Client: Which surface of the target does this minibinder cover?

Consultant: A patch of strands, with neighbouring loops and helices, on trehalose 6-phosphate phosphatase from Phyllobacterium. All structures and binding changes here are computed predictions, not observations.

Client: The target sequence is: MKPEIKDVLPTDLRAWALFLDIDGTLIDLAPTPNGIIVPEVLPEHLSSLYKQLDGAMALVTGRSIESADAMFAPFQFPIAGMHGSEVRDGVGHQATKLIDRLALDEARQELEKLTLRWPQTIIEDKGLAIAVHYRQVPEAERAVQATLSTIHSKLGDGWKLQSGKMVVELLPSGTDKGSAIADFMSTAPYKGRRPLAIGDDLTDEAMFRFVNGSNGRSVRVGTPLFQSDAQYEVNSANDVRSWIAALANSSG

The 63-residue starting binder is: MRKWRDAYLVVLVKINGKTYVVIVYLINGQWWVEVPLPPGEKPPAEEIIEYIKKKKAELERER

In silico complex, binder last:
Amino acid sequence: MKPEIKDVLPTDLRAWALFLDIDGTLIDLAPTPNGIIVPEVLPEHLSSLYKQLDGAMALVTGRSIESADAMFAPFQFPIAGMHGSEVRDGVGHQATKLIDRLALDEARQELEKLTLRWPQTIIEDKGLAIAVHYRQVPEAERAVQATLSTIHSKLGDGWKLQSGKMVVELLPSGTDKGSAIADFMSTAPYKGRRPLAIGDDLTDEAMFRFVNGSNGRSVRVGTPLFQSDAQYEVNSANDVRSWIAALANSSG
Amino acid sequence: MRKWRDAYLVVLVKINGKTYVVIVYLINGQWWVEVPLPPGEKPPAEEIIEYIKKKKAELERER
């Protein structure tokens, strides 16, 4: 039986700590990372929800904190960016992993050779990580994965590969979206609440697994092409935005 | 998120005549770097990161 959205997404947030992915969850995906459109009302609706949660909300994203802040200006929320490799709390303390930039520069040079054969691949240098997008040339998937696997074998255990929707990313190991949520949940105002995680991609599976083991609720946006650990699903990012809008408007 | 009391190392770094407090956390064997500043201010991140990388290398050689 497919539950209605009211049975999946709570209307009373007082017992919940909310963790939200951005791309594909709050906003619709675009053909390129920079082609997304942020609905005009969404930042204010998120700010209202943050207040209703007494601060027990965080964004959990593969984007940098800087990129997310630009999307939701003028508001800044607690956030784990770069899949947990940079984090900012509710009072604005921000920390980032110390990484070997020379290793990433070498990886980028090798990946640039890939674009000679596959010109429609997009290399995104995020500062702490490098992502290779192949949505515009799906045939490149094996070459992208093989090239990044070779790079990873040279770099060693301080780095990991993370697959997403038509993207493979090389990033620092030791954190993921699940460990990021665990860190938030260890302190106020999250501690003692039930975690609710909403996401749409393979990178969100780590946070679903965490909340499932923590008496929480995991919600996937869209029907997965793989087996998902999410307990529930909703159809689209628009469903998530409509839920947020309803909560934001009912309080005000 | 860690507070000052959980710091592994606190370093004063002088860049272009200005002194920055740099807090280093050690979490699961990884160094994490924070530069506390007023909202809206940004540190010279690249110079600070390079200083901290050099400091890490020096400490690892002395062991």

What do the binder mutations W31T and W32Q do in round one?

Consultant: Both tryptophans sit in the binder's third strand, with unknown contacts because the starting design has no reliable placement. Computed binding goes down, so the start remains the incumbent, our best design so far. The variant is also unplaced, leaving no contacts to explain the drop.

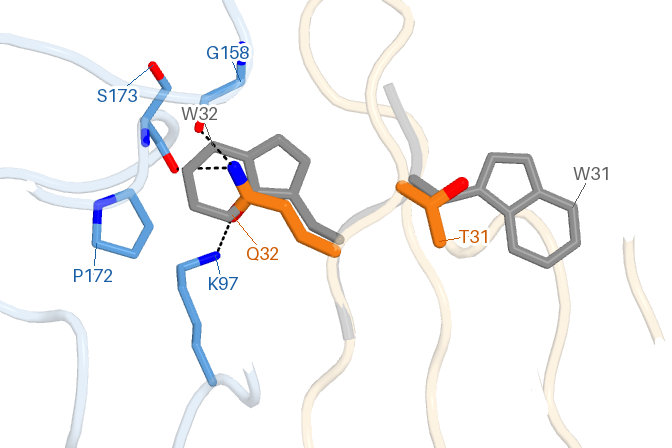
W31T and W32Q near target K97, G158, P172 and S173, with the old binder overlaid on the new pose; old side chains are gray, new ones orange and target residues blue. Here and below, any dashes link polar atoms that lie close in one sampled model; a bond that most other predictions lack is treated as absent in the text.

Client: What about E34D with K56A?

Consultant: E34 is in the third strand and K56 in the second helix, neither with known contacts. Predicted affinity is lower, and the pair is dropped. Both side chains shrink, but the pose is still too uncertain to suggest a cause.

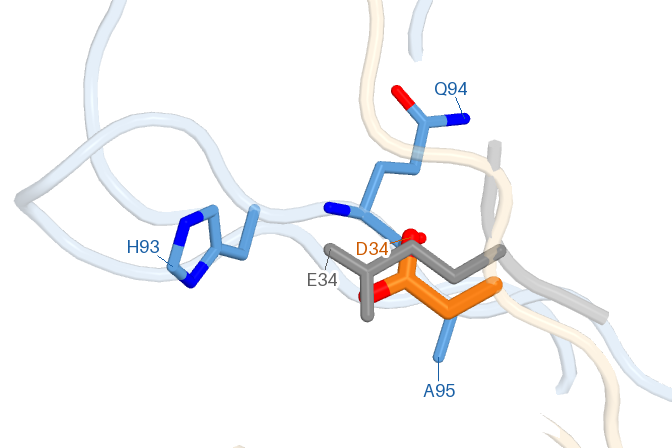
E34D beside target H93, Q94 and A95.

Client: And A45M with I49V?

Consultant: Both lie in the second helix, again without established partners. Computed binding goes up, making this the incumbent. The binder now has a defined position, with M45 against target T96 and V49 against target L98. These nonpolar contacts probably help seat the helix, though neither mutation can be credited alone.

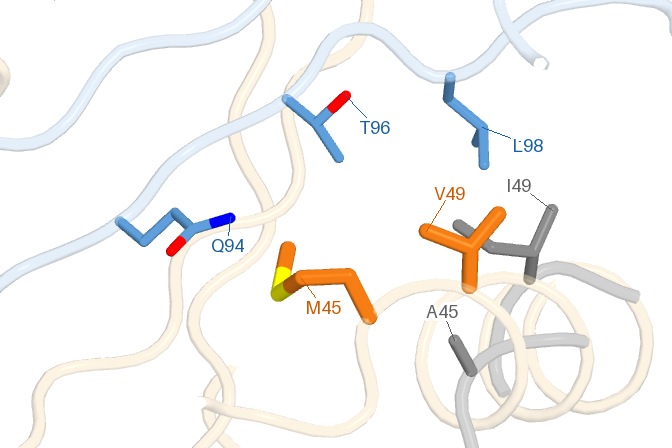
A45M and I49V with target Q94, T96 and L98.

Client: How does V49A fare?

Consultant: V49 rests on target L98. With alanine, predicted affinity is lower, so valine stays. A49 only grazes the leucine, suggesting that a methyl group is too short to fill the space.

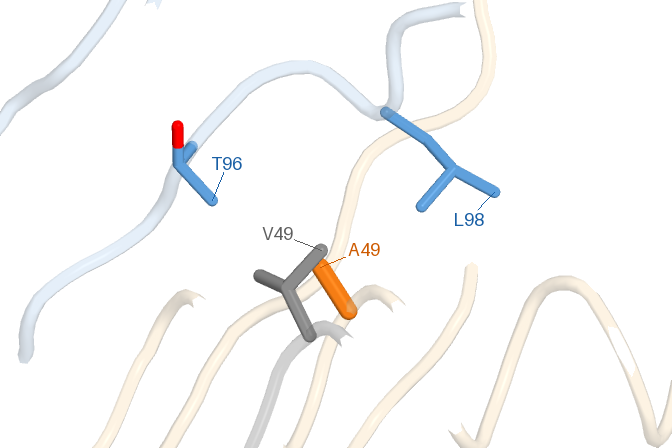
V49A near target T96 and L98.

Client: What happens with W32I in round five?

Consultant: W32 lies against target S85, A95, T96 and K97. Computed binding goes down sharply, and the mutation is discarded. The binder can no longer be placed reliably, probably because isoleucine cannot replace the broad, flat indole ring.

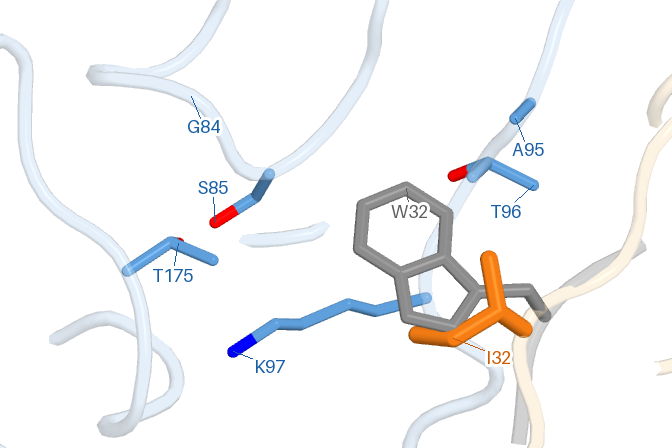
W32I among target G84, S85, A95, T96, K97 and T175.

Client: And W32N?

Consultant: This swaps the same ring, on the same patch, for a small amide. Predicted affinity is far lower, and W32 stays. The pose again becomes uncertain, so polarity seems no substitute for the ring's area.

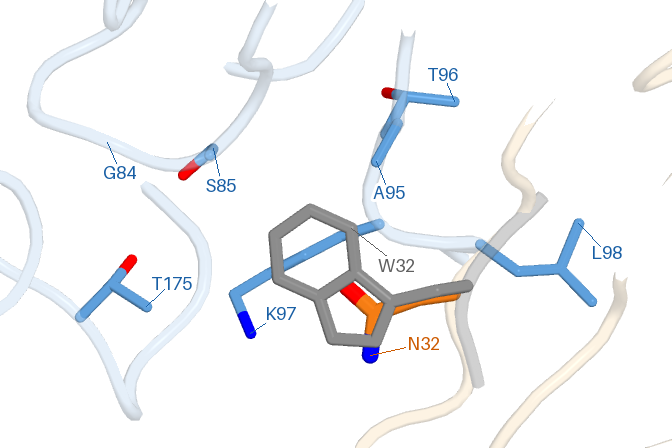
W32N among target G84, S85, A95 through L98, and T175.

Client: What does L37G do?

Consultant: L37, in the loop after the third strand, only brushes target V91, G92 and H93. Computed binding goes up, and G37 joins the incumbent. Glycine brushes the same residues, so the contacts don't explain the gain. Its flexible backbone may let the loop settle more easily.

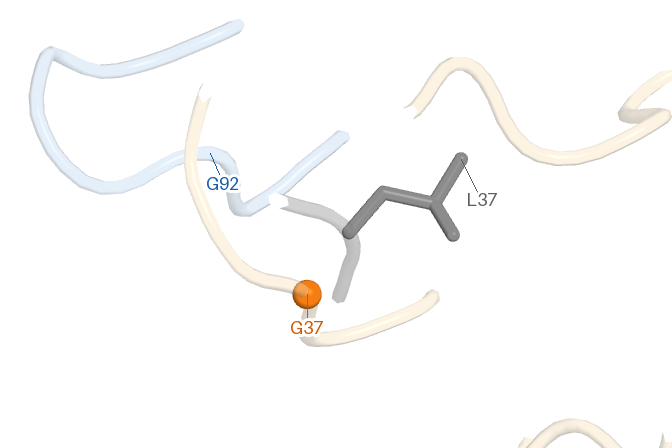
L37G beside target G92.

Client: Round eight pairs R2L with P43A. What follows?

Consultant: R2, in the first helix, forms a salt bridge with target D183, while loop residue P43 skims target Q94. Predicted affinity is about the same, and the incumbent stands. L2 leans on target H93, and A43 still skims Q94. Binder P36 loses target H93, K42 its salt bridge to target D69, and M45 its packing on target T96. The new contact may offset these losses.

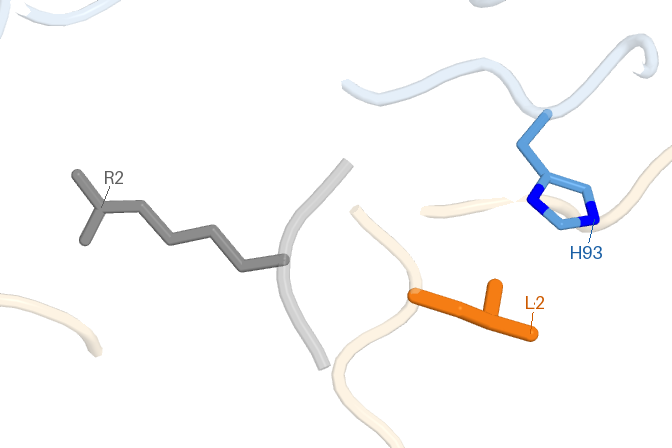
R2L near target H93, with the old binder overlaid on the new pose.

Client: What does W32I do with G37 in place?

Consultant: Here W32 contacts target S85, A95, T96, K97 and T175. Computed binding goes down steeply, so tryptophan is kept. I32 makes only glancing contact with A95, T96 and K97, supporting the idea that this patch needs a large side chain.

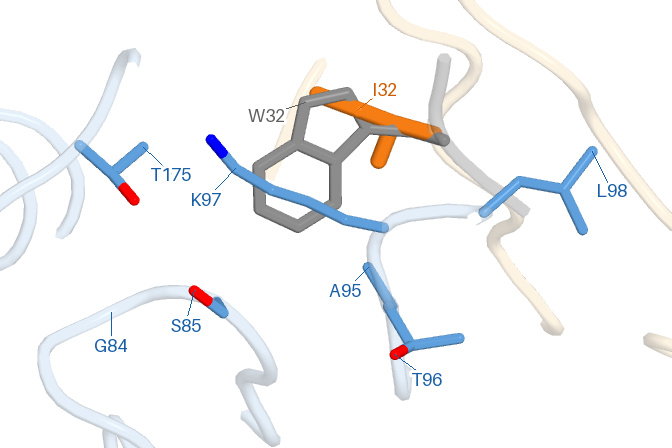
W32I with target G84, S85, A95 through L98, and T175.

Client: How about M1E with R2I?

Consultant: M1, at the binder's tip, lies against target V87, D89, H93 and Q94, and R2 pairs with target D183. Predicted affinity is essentially unchanged, and neither mutation is kept. E1 scarcely reaches target S186, and I2 has no lasting partner, so the old contacts seem to add little overall.

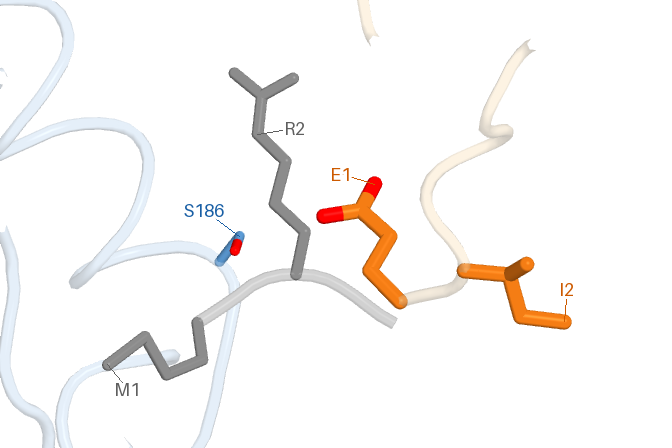
M1E and R2I near target S186, with the old binder overlaid on the new pose.

Client: And V35N?

Consultant: V35, in the third strand, shares a backbone hydrogen bond with target Q94. Predicted affinity is much lower, so valine remains. N35 keeps that bond, but binder K42 loses its salt bridge to target D69, and M45 leaves target T96. Asparagine favors strands less than valine does and may unsettle the binder's own packing.

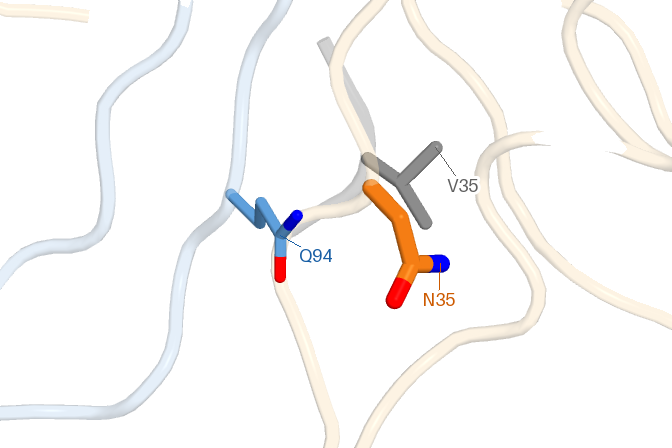
V35N beside target Q94.

Client: What comes of M1S in round twelve?

Consultant: It removes the methionine lying on target V87, D89, H93 and Q94. Computed binding goes up, and S1 is carried forward. Serine makes no persistent target contact, so the reason is unclear. A small polar tip may interfere less with docking; the earlier glutamate gives no gain, but it is larger and comes with R2I.

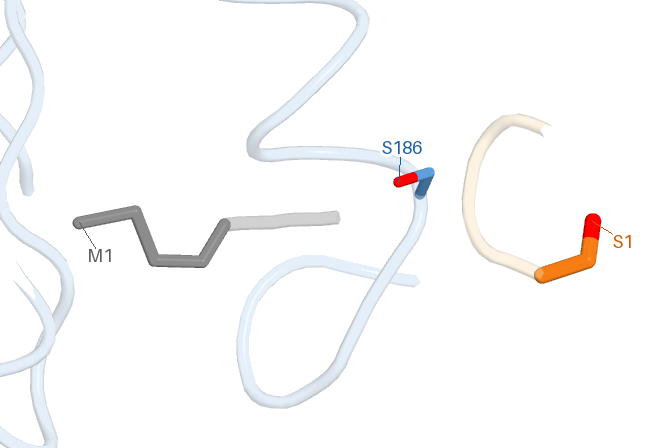
M1S near target S186, with the old binder overlaid on the new pose.

Client: What about W31D?

Consultant: W31 touches target L98 and hydrogen-bonds to it, backbone to backbone. Predicted affinity is higher, giving a new incumbent. D31 keeps both interactions. Elsewhere, binder W4 gains packing against target H93, G37 a backbone hydrogen bond to that histidine, and V49 renewed contact with target L98. Shedding bulk may let the binder sit closer, and the negative charge may suit nearby target K97, although no salt bridge appears.

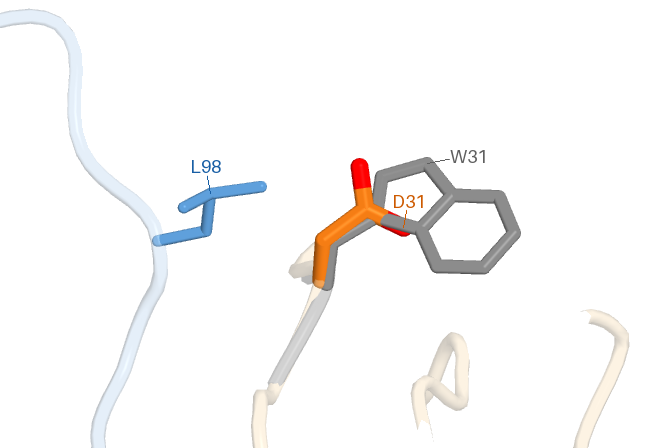
W31D beside target L98.

Client: And R2F together with D31T?

Consultant: R2 now just grazes target S186 and T187, while D31 holds target L98. Computed binding goes down a long way, and both mutations are dropped. The new residues keep those local contacts, but the ones just gained by W4, G37 and V49 disappear. That suggests a shift in seating, which either mutation could cause.

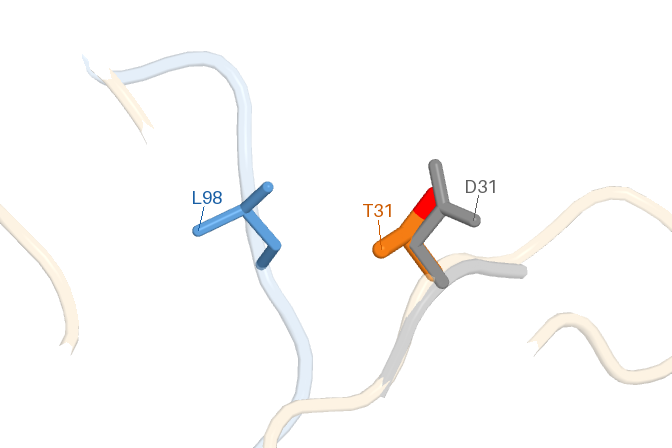
D31T beside target L98.

Client: What does K55L change?

Consultant: K55, in the second helix, has no regular target partner. Predicted affinity stays about level, and the incumbent holds. L55 has no partner either, which probably explains the indifference, although binder K56 now reaches target L98.

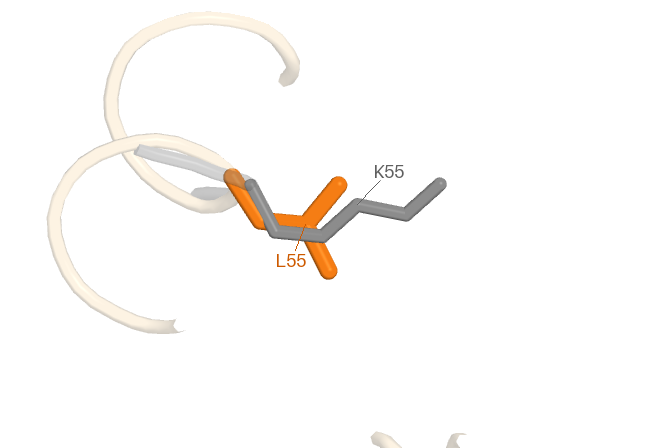
K55L, with no target residue close enough to draw.

Client: Which design is best overall?

Consultant: The one carrying M1S, W31D, L37G, A45M and I49V. Its predicted affinity is far higher than the start's, and its interface is modelled with confidence. Its sequence is: SRKWRDAYLVVLVKINGKTYVVIVYLINGQDWVEVPGPPGEKPPMEEIVEYIKKKKAELERER

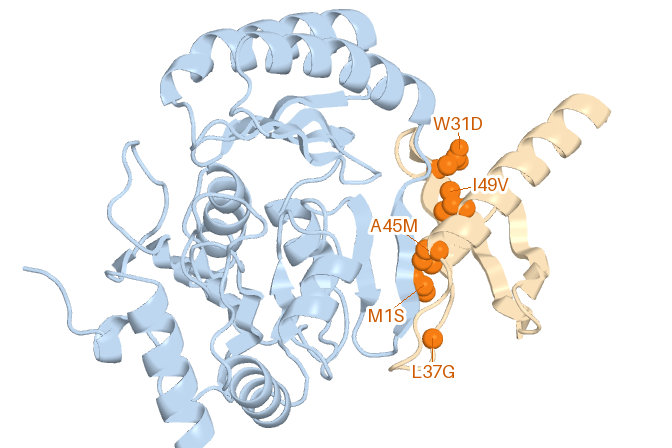
The whole final complex, with the target pale blue, the binder pale orange and side chains that differ from the start as orange spheres.

Client: So what does this target want from a binder?

Consultant: The predictions favor a strand paired along the target's backbone, with binder D31, V33 and V35 hydrogen-bonded to target L98, T96 and Q94 respectively. Side chains on that strand matter too: a broad tryptophan at 32 covering target S85 and A95 through K97, a strand-forming valine at 35, and aspartate rather than tryptophan at 31.

Alongside, they favor nonpolar helix residues, with M45 on target Q94 and T96, and V49 joining binder V33 and K53 around target L98. Binder W4, P36 and a flexible G37 gather at target H93. Binder K3 forms a salt bridge with target D183, though no round tests it, and a small serine suits position 1.

The changes to avoid, by these predictions, are shrinking W32, putting asparagine at 35, trimming V49 to alanine, and combining R2F with D31T.